# Fitting an antibody Fv to the surface of AlpA

A protein surface that mixes acidic and nonpolar side chains poses a chemical problem. Covering hydrocarbon is generally favorable, but covering a carboxylate strips away water whose interactions must be replaced. The largely helical site considered here, on the DNA-binding transcriptional regulator AlpA from Comamonadaceae, presented such a mixture.

Target sequence: MKRKEEAQIKEDQPMPSPTMPRLLTLEQVLELTTISRSTWYRGVKARVYPQAVKISARRRAWREDQIARLVA

Starting Fv, with its VH and VL chains: VH: EVQLVESGGALVQPGRSLRLSCAASGFPFRFYPMHWVRQAPGKGLEWVSGIDKSGTPLGYADSVKGRFTISRDNAKNSLYLQVNSLRAEDTALYYCVKGKPIRIGPDGIGDVLDYWGQGTLVTVSS VL: DIVMTQFPLSLPVTPGEPASISCRSSQSLVNSDGYNLLDWYLQKPGQSPQLLIYLASNRFSGVPDRFSGSGSGTDFTLKISRVEAEDVGVYYCMQFFGGRTFGQGTRLEIK

A model of the two together, with the target as the first chain:
């Protein structure tokens, strides 16, 4: 049974990790949360879900630790 | 990309014990339920046990209850099956299997068996 | 325990023709939210099983659209619209409503 936690306290930017953060692709995030792409991005825009980290000009990812808290 | 490599299968006498291992890579292991499924030679598939992402067993087949223990080590990306008091009927190829979370209701999450290893053979013979 | 019964157990098919495999459970597999907790797997000769269909009717990623699943409650069907040589193997249904239980398998062969 998946549990959801609100990520709204972490609003503007992800906090820097003290080491290199492990990252998840969008496809991995959608699989783990079982949330549709459109709902996910709507929640990101509304700051209900964690903000993406740009890993290149065209690639985005999400911090593993933030997703872990969301799907705990 | 996803890889599941089982090991620890052997030829053993009845009453002995083995520890089966599965090394996982190519996916964020700690987020996924994992399973063991076995197949006796020339026979069908039998689910043996599963374990959730936190390390809580999901259950055991009646045929193995009290003798088999599933566990995982998320730091090592590894799944284990301790198989004790082995019997001839435990002879089988043991598959390590990845679960994929799927939605089965507004608050309900189940999982499907989306990737299977090649298996490790346990033969129990006197 | 939930018993899963498949029929036929052996299914010889001419290439290009359709095939139909049935799976019956000893109790309903519909959960409180209306989902049928029934999956289909294929084990090709010498290979590990692979997921084909989940929740009775959803094709898994990469599965050709000639495969379809249907049914609800206690009666489920896997159909192959035009059998190809690569479809040879043993097909298993599996319930996950209570524990996990496979059917005994249906061996599909080219005759």
């Amino acid at each position: 049974m998946k549990r959801k936690e609100e990520a709204q306290i972490k609003e503007d930017q992800p906090m820097p990790s003290p080491t290199m953060p492990r990252l998840l692709t969008l496809e991995q995030v959608l699989e783990l949360t079982t949330i549709s792409r459109s709902t996910w991005y709507r929640g990101v825009k509304a700051r209900v879900y964690p903000q993406a980290v740009k890993i290149s000009a065209r690639r985005r990812a999400w911090r593993e630790d933030q997703i872990a808290r969301l799907v705990a | 990309e996803v890889q599941l490599v089982e090991s620890g299968g052997a030829l053993v006498q009845p009453g002995r014990s083995l520890r089966l291992s599965c090394a996982a890579s190519g996916f964020p292991f700690r987020f996924y339920p994992m399973h063991w499924v076995r197949q006796a030679p020339g026979k069908g598939l039998e689910w043996v046990s599963g374990i959730d992402k936190s390390g809580t067993p999901l259950g055991y087949a009646d045929s193995v209850k009290g003798r088999f223990t599933i566990s995982r080590d998320n730091a090592k990306n590894s799944l284990y099956l301790q198989v004790n008091s082995l019997r001839a009927e435990d002879t089988a190829l043991y598959y390590c299997v990845k679960g994929k979370p799927i939605r089965i209701g507004p608050d309900g999450i189940g999982d499907v068996l989306d990737y299977w290893g090649q298996g490790t053979l346990v033969t129990v013979s006197s | 325990d939930i018993v899963m019964t498949q029929f036929p157990l052996s299914l010889p098919v001419t290439p290009g023709e359709p095939a139909s495999i049935s799976c019956r459970s000893s109790q309903s597999l519909v959960n409180s939210d209306g989902y049928n907790l029934l999956d289909w797997y294929l084990q090709k000769p010498g290979q590990s099983p692979q997921l084909l269909i989940y929740l009775a009717s959803n094709r898994f990623s990469g599965v050709p659209d000639r495969f379809s699943g249907s049914g609800s409650g206690t009666d489920f069907t896997l159909k192959i619209s035009r059998v190809e040589a690569e479809d040879v193997g043993v097909y298993y249904c599996m319930q996950f409503f209570g524990g996990r239980t496979f059917g005994q398998g249906t061996r599909l062969e080219i005759k």

All structures and outcomes below were computed rather than measured, so they are plausible predictions that remain untested. Residues are numbered sequentially along each chain, not by an antibody convention. Each round made one or more substitutions in the template, meaning the best design so far, and was judged against it.

## The CDR-H3 loop

Round 1 introduced VH G108K, and the predicted effect was positive. The starting Fv could not be placed reliably on AlpA, and in the variant the lysine made no persistent contact with the target. Contacts therefore did not explain the gain, although replacing a flexible glycine may have restricted the loop's shape. This variant became the template.

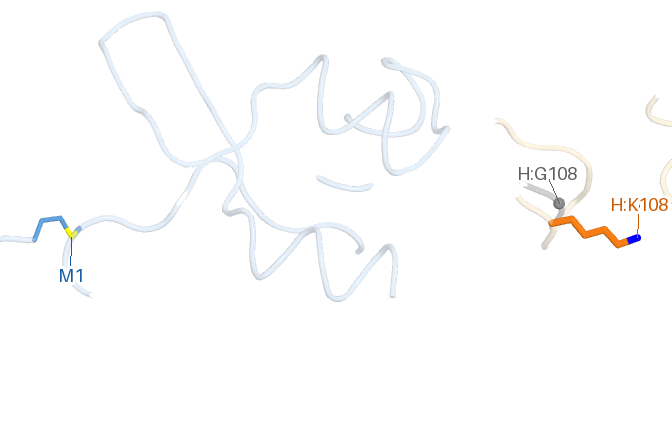
VH G108K with target M1, showing the old side chain in gray, the new one in orange and the target in blue. Throughout, dashed lines are the polar contacts of just the one model drawn; the text counts only contacts that most of the models share.

In round 2, VH P101S gave a poorer predicted binder. The proline had only grazed target E31 and T34, yet with serine the Fv's position became uncertain. Proline restrains the backbone, so its contribution may have been mainly to loop geometry.

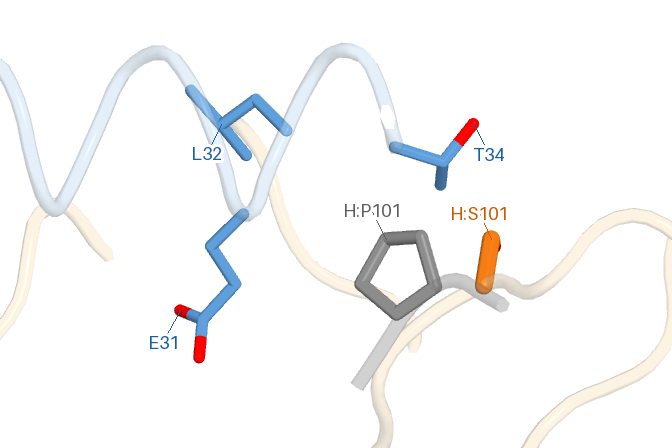
VH P101S, overlaid on the template's pose, with target E31, L32 and T34.

## CDR-H1 and the target helices

With VH Y32E in round 3, the modelled interface deteriorated sharply. The tyrosine had hydrogen-bonded to target E31 and rested against both E31 and L32, whereas the variant had no dependable placement. Glutamate probably sacrificed the ring's packing while bringing a negative charge toward another carboxylate.

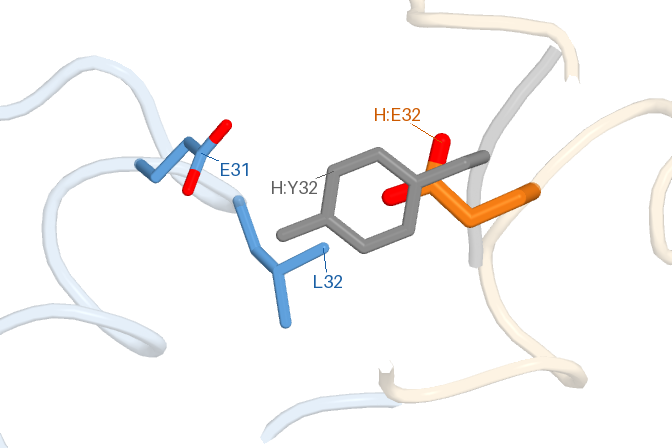
VH Y32E with target E31 and L32.

Round 4 combined VH F31M+K98G, and the predicted effect was about neutral, so the template was kept. VH F31 had lain against target L24, L32, E64, A68 and V71. Methionine covered an overlapping, mostly nonpolar patch comprising target L32, E64, I67 and A68.

Glycine removed the salt bridge from VH K98 to target E31, but VH K100 formed one in its place. Meanwhile, VH R30 settled against the like-charged target R22, and VH K53 lost its hydrogen bond to the backbone of target V71. Gains and losses may have cancelled, though neither substitution's effect was isolated.

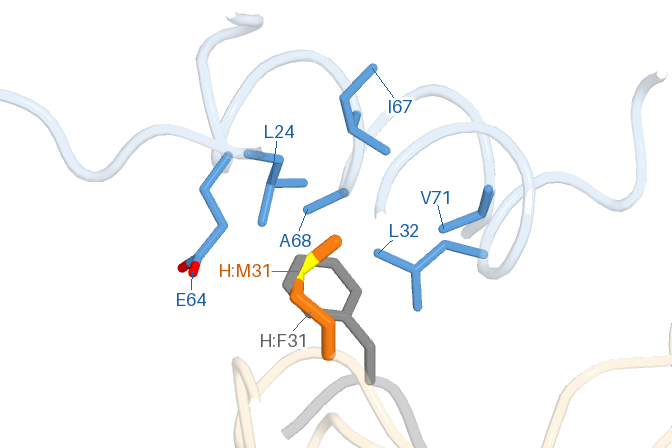
VH F31M with target L24, L32, E64, I67, A68 and V71.

VH F31G, in round 5, produced a much poorer predicted binder. Glycine offered no side chain to the patch that phenylalanine had covered, and no well-defined complex emerged. Together with the methionine variant, this suggested that the position needed nonpolar bulk, though not necessarily a ring.

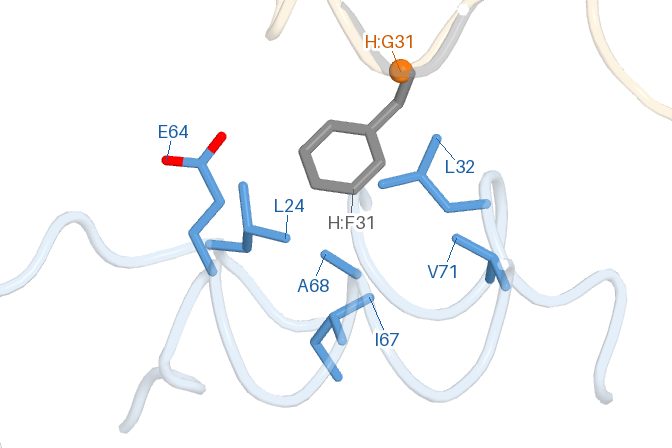
VH F31G, overlaid on the template's pose, with target L24, L32, E64, I67, A68 and V71.

## Around target E31

Round 6 brought VH K100R+V112T, and the modelled interface improved. VH K100 had simply leaned on target E31, whereas arginine kept that contact and added a salt bridge. Neither valine nor threonine at VH 112 engaged the target consistently, and VH P28 lost its contact with target Q28. Arginine's broad guanidinium group pairs well with a carboxylate and offered a plausible explanation, but a contribution from threonine could not be excluded. Both substitutions were carried forward.

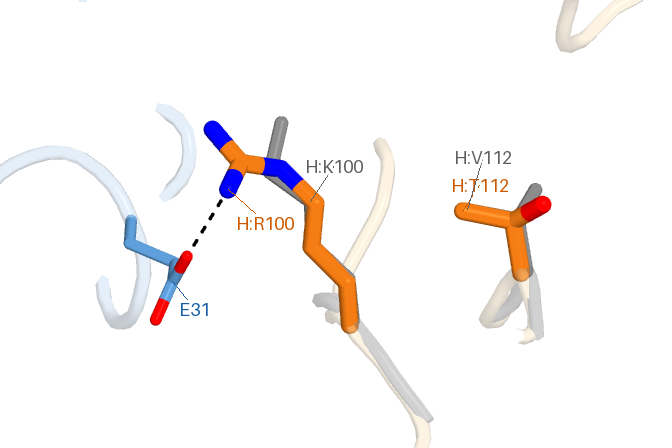
VH K100R+V112T with target E31.

For VH K98F+R100N in round 7, the predicted effect was strongly negative. Both original side chains had formed salt bridges with target E31, and with neutral replacements the Fv could not be positioned reliably. Loss of charge pairing was the likely cause, although this round could not apportion it between the substitutions.

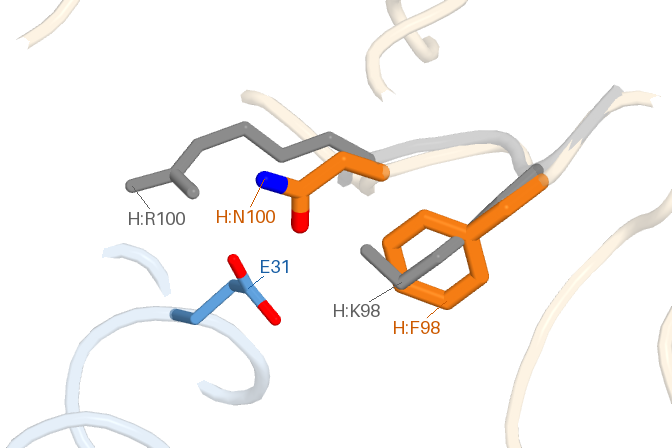
VH K98F+R100N, overlaid on the template's pose, with target E31.

## Near the target's C-terminus

Round 8 tested VH K53F, which was a far poorer predicted binder. This CDR-H2 lysine had hydrogen-bonded to the backbone of target V71, and the variant lacked a convincing bound arrangement. Phenylalanine's side chain cannot donate such a bond, and its rigid ring may also have fitted badly.

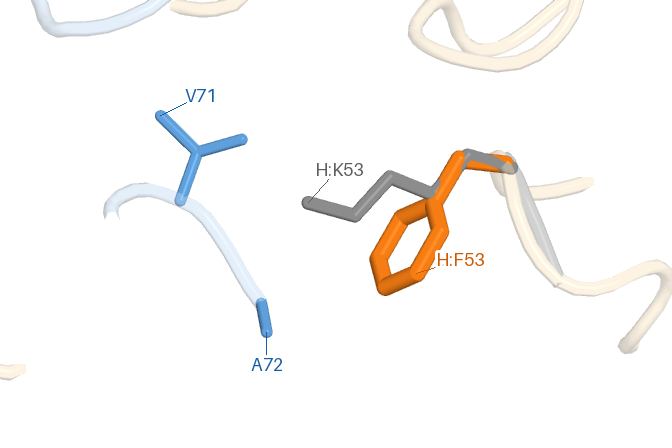
VH K53F, overlaid on the template's pose, with target V71 and A72.

In round 9, VH F31L yielded a better predicted binder and became the template. Leucine retained phenylalanine's contacts with target L32, E64 and A68 while giving up the one with V71. No new contact accounted for the gain. Perhaps the smaller, branched side chain sat more comfortably against the helices while still supplying the hydrocarbon that glycine had lacked.

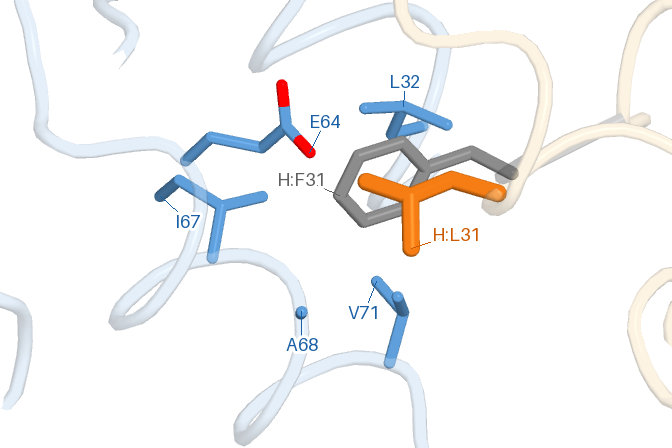
VH F31L with target L32, E64, I67, A68 and V71.

## The stretch from target E31 to T34

The substitution in round 10 was VH K98H, and its predicted effect was negative. Lysine's salt bridge with target E31 gave way to a glancing contact, consistent with histidine being shorter and mostly uncharged at neutral pH. Glycine had been tolerated here in round 4, but alongside another substitution and with a newly formed bridge from VH K100 that may have compensated.

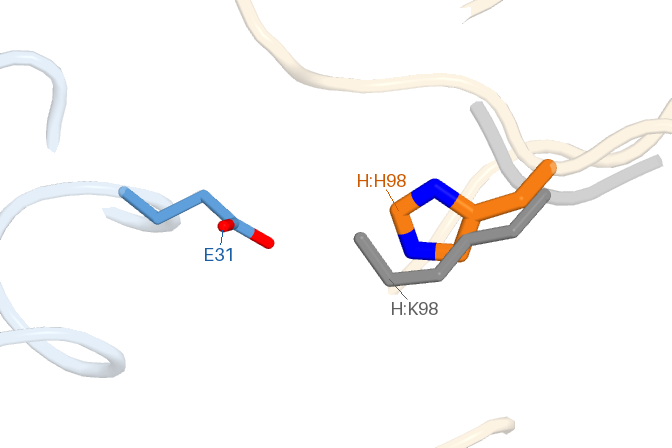
VH K98H with target E31.

Round 11 paired VH Y32R+I102L, and the modelled interface deteriorated greatly. In the template, VH Y32 had supplied its hydrogen bond to target E31 and its packing against E31 and L32, while VH I102 had merely brushed target T34. The variant had no trustworthy placement. Read with round 3, this suggested that neither charge could stand in for the tyrosine, although VH I102L might have shared the responsibility.

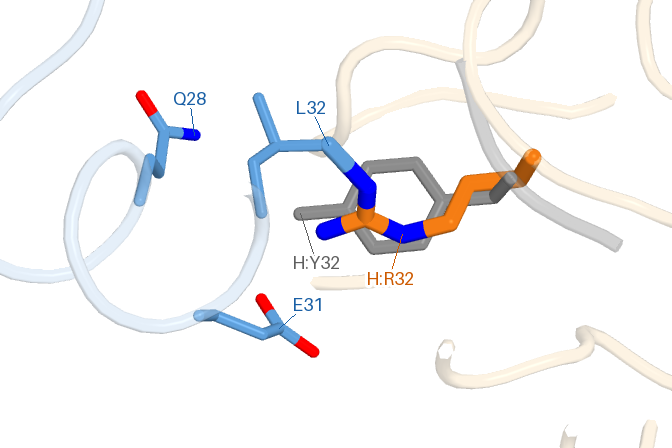
VH Y32R with target Q28, E31 and L32.

Round 12 made VH R100N alone, with a large negative predicted effect. Arginine had both lain against target E31 and paired with its charge, whereas the short, neutral asparagine left the complex unresolved. This substitution was thus damaging even with VH K98 present, supporting a need for reach and positive charge at VH 100.

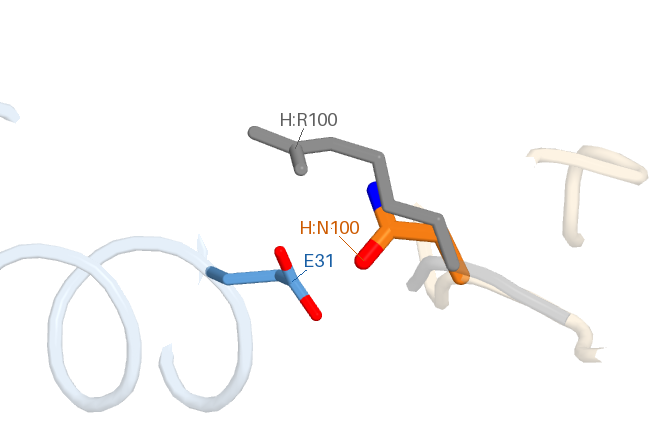
VH R100N, overlaid on the template's pose, with target E31.

VH P101K followed in round 13 and gave a much poorer predicted binder. Lysine kept proline's faint contacts with target E31, L32 and T34 and also skimmed V71 and A72. In addition, VH K53 gained a hydrogen bond to the backbone of target A72. These added contacts did not explain the decline. As with serine, losing proline's backbone restraint may have mattered more.

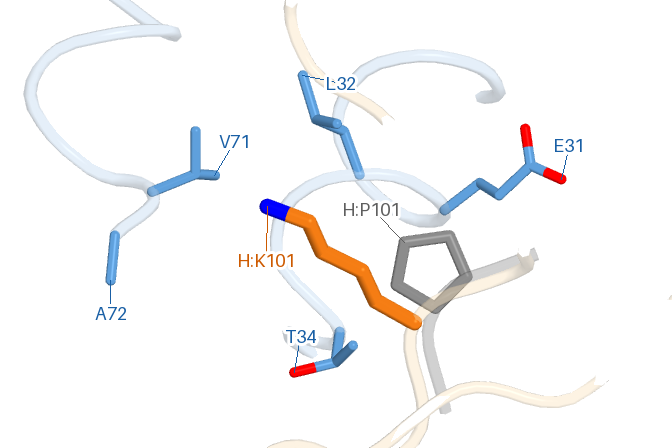
VH P101K with target E31, L32, T34, V71 and A72.

## The edges of the site

With VH K53Y+R103L in round 14, the modelled interface deteriorated severely. VH K53 had hydrogen-bonded to the backbone of target V71, and VH R103 to target T34, but the variant's binding geometry was uncertain. Removing these long, charged donors probably cost polar anchoring. Round 8 had already argued against a ring at VH 53, so the separate cost of VH R103L remained unknown.

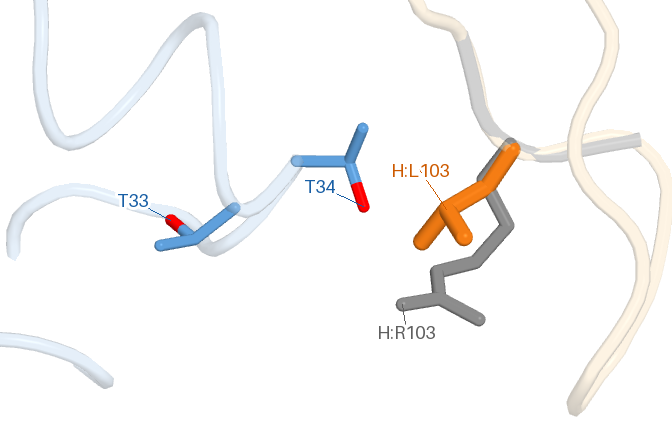
VH R103L, overlaid on the template's pose, with target T33 and T34.

Round 15 introduced VH P33V, and the predicted effect was positive. Neither residue held a lasting contact with AlpA, so any explanation had to be indirect. Valine may have let CDR-H1 present the neighboring VH L31 and Y32 more favorably. The substitution was retained.

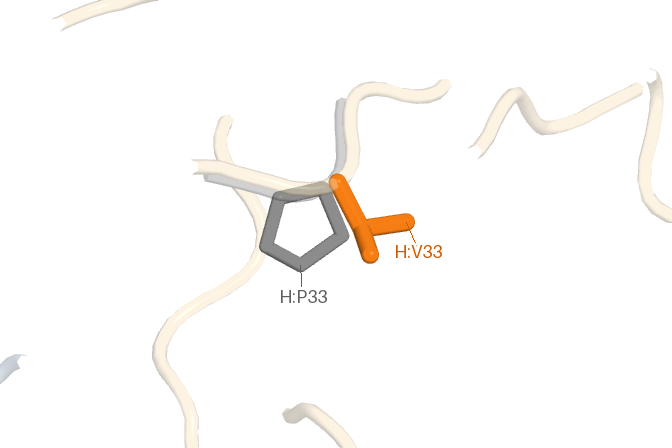
VH P33V, with no target residue near enough to be drawn.

## The whole interface

The best design overall carried VH F31L+P33V+K100R+G108K+V112T, with VL unchanged. It was a far better predicted binder than the starting Fv, and its interface was modelled with confidence.

Final Fv: VH: EVQLVESGGALVQPGRSLRLSCAASGFPFRLYVMHWVRQAPGKGLEWVSGIDKSGTPLGYADSVKGRFTISRDNAKNSLYLQVNSLRAEDTALYYCVKGRPIRIGPDKIGDTLDYWGQGTLVTVSS VL: DIVMTQFPLSLPVTPGEPASISCRSSQSLVNSDGYNLLDWYLQKPGQSPQLLIYLASNRFSGVPDRFSGSGSGTDFTLKISRVEAEDVGVYYCMQFFGGRTFGQGTRLEIK

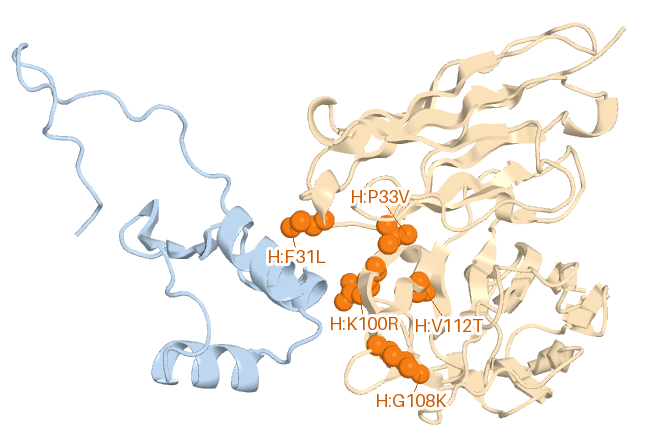
The final complex, with the target in pale blue, the Fv in pale orange and the side chains that differ from the start as orange spheres.

The predictions favored a binder that surrounded target E31 with complementary groups: long, positive side chains at VH 98 and 100, here lysine and arginine, and a tyrosine at VH 32 that provided both a hydrogen bond and packing. These positive charges may also have offset VH D114, which lay close to the same glutamate.

Beside this polar cluster, target L32 and A68 called for a nonpolar side chain at VH 31, where leucine did best among those tried. Hydrogen-bond donors at VH 53 and 103 reached the backbone of target V71 and target T34, respectively. VH P28 rested on target L24 and E64, and VH R30 formed a salt bridge with target E64, although neither VH position was varied.

Among positions with little or no direct contact, the predictions favored proline at VH 101, valine at VH 33 and lysine at VH 108, possibly for loop shape. They argued against removing the side chain at VH 31, placing a charge at VH 32 or a ring at VH 53, replacing VH P101, and withdrawing positive charge from target E31 without compensation.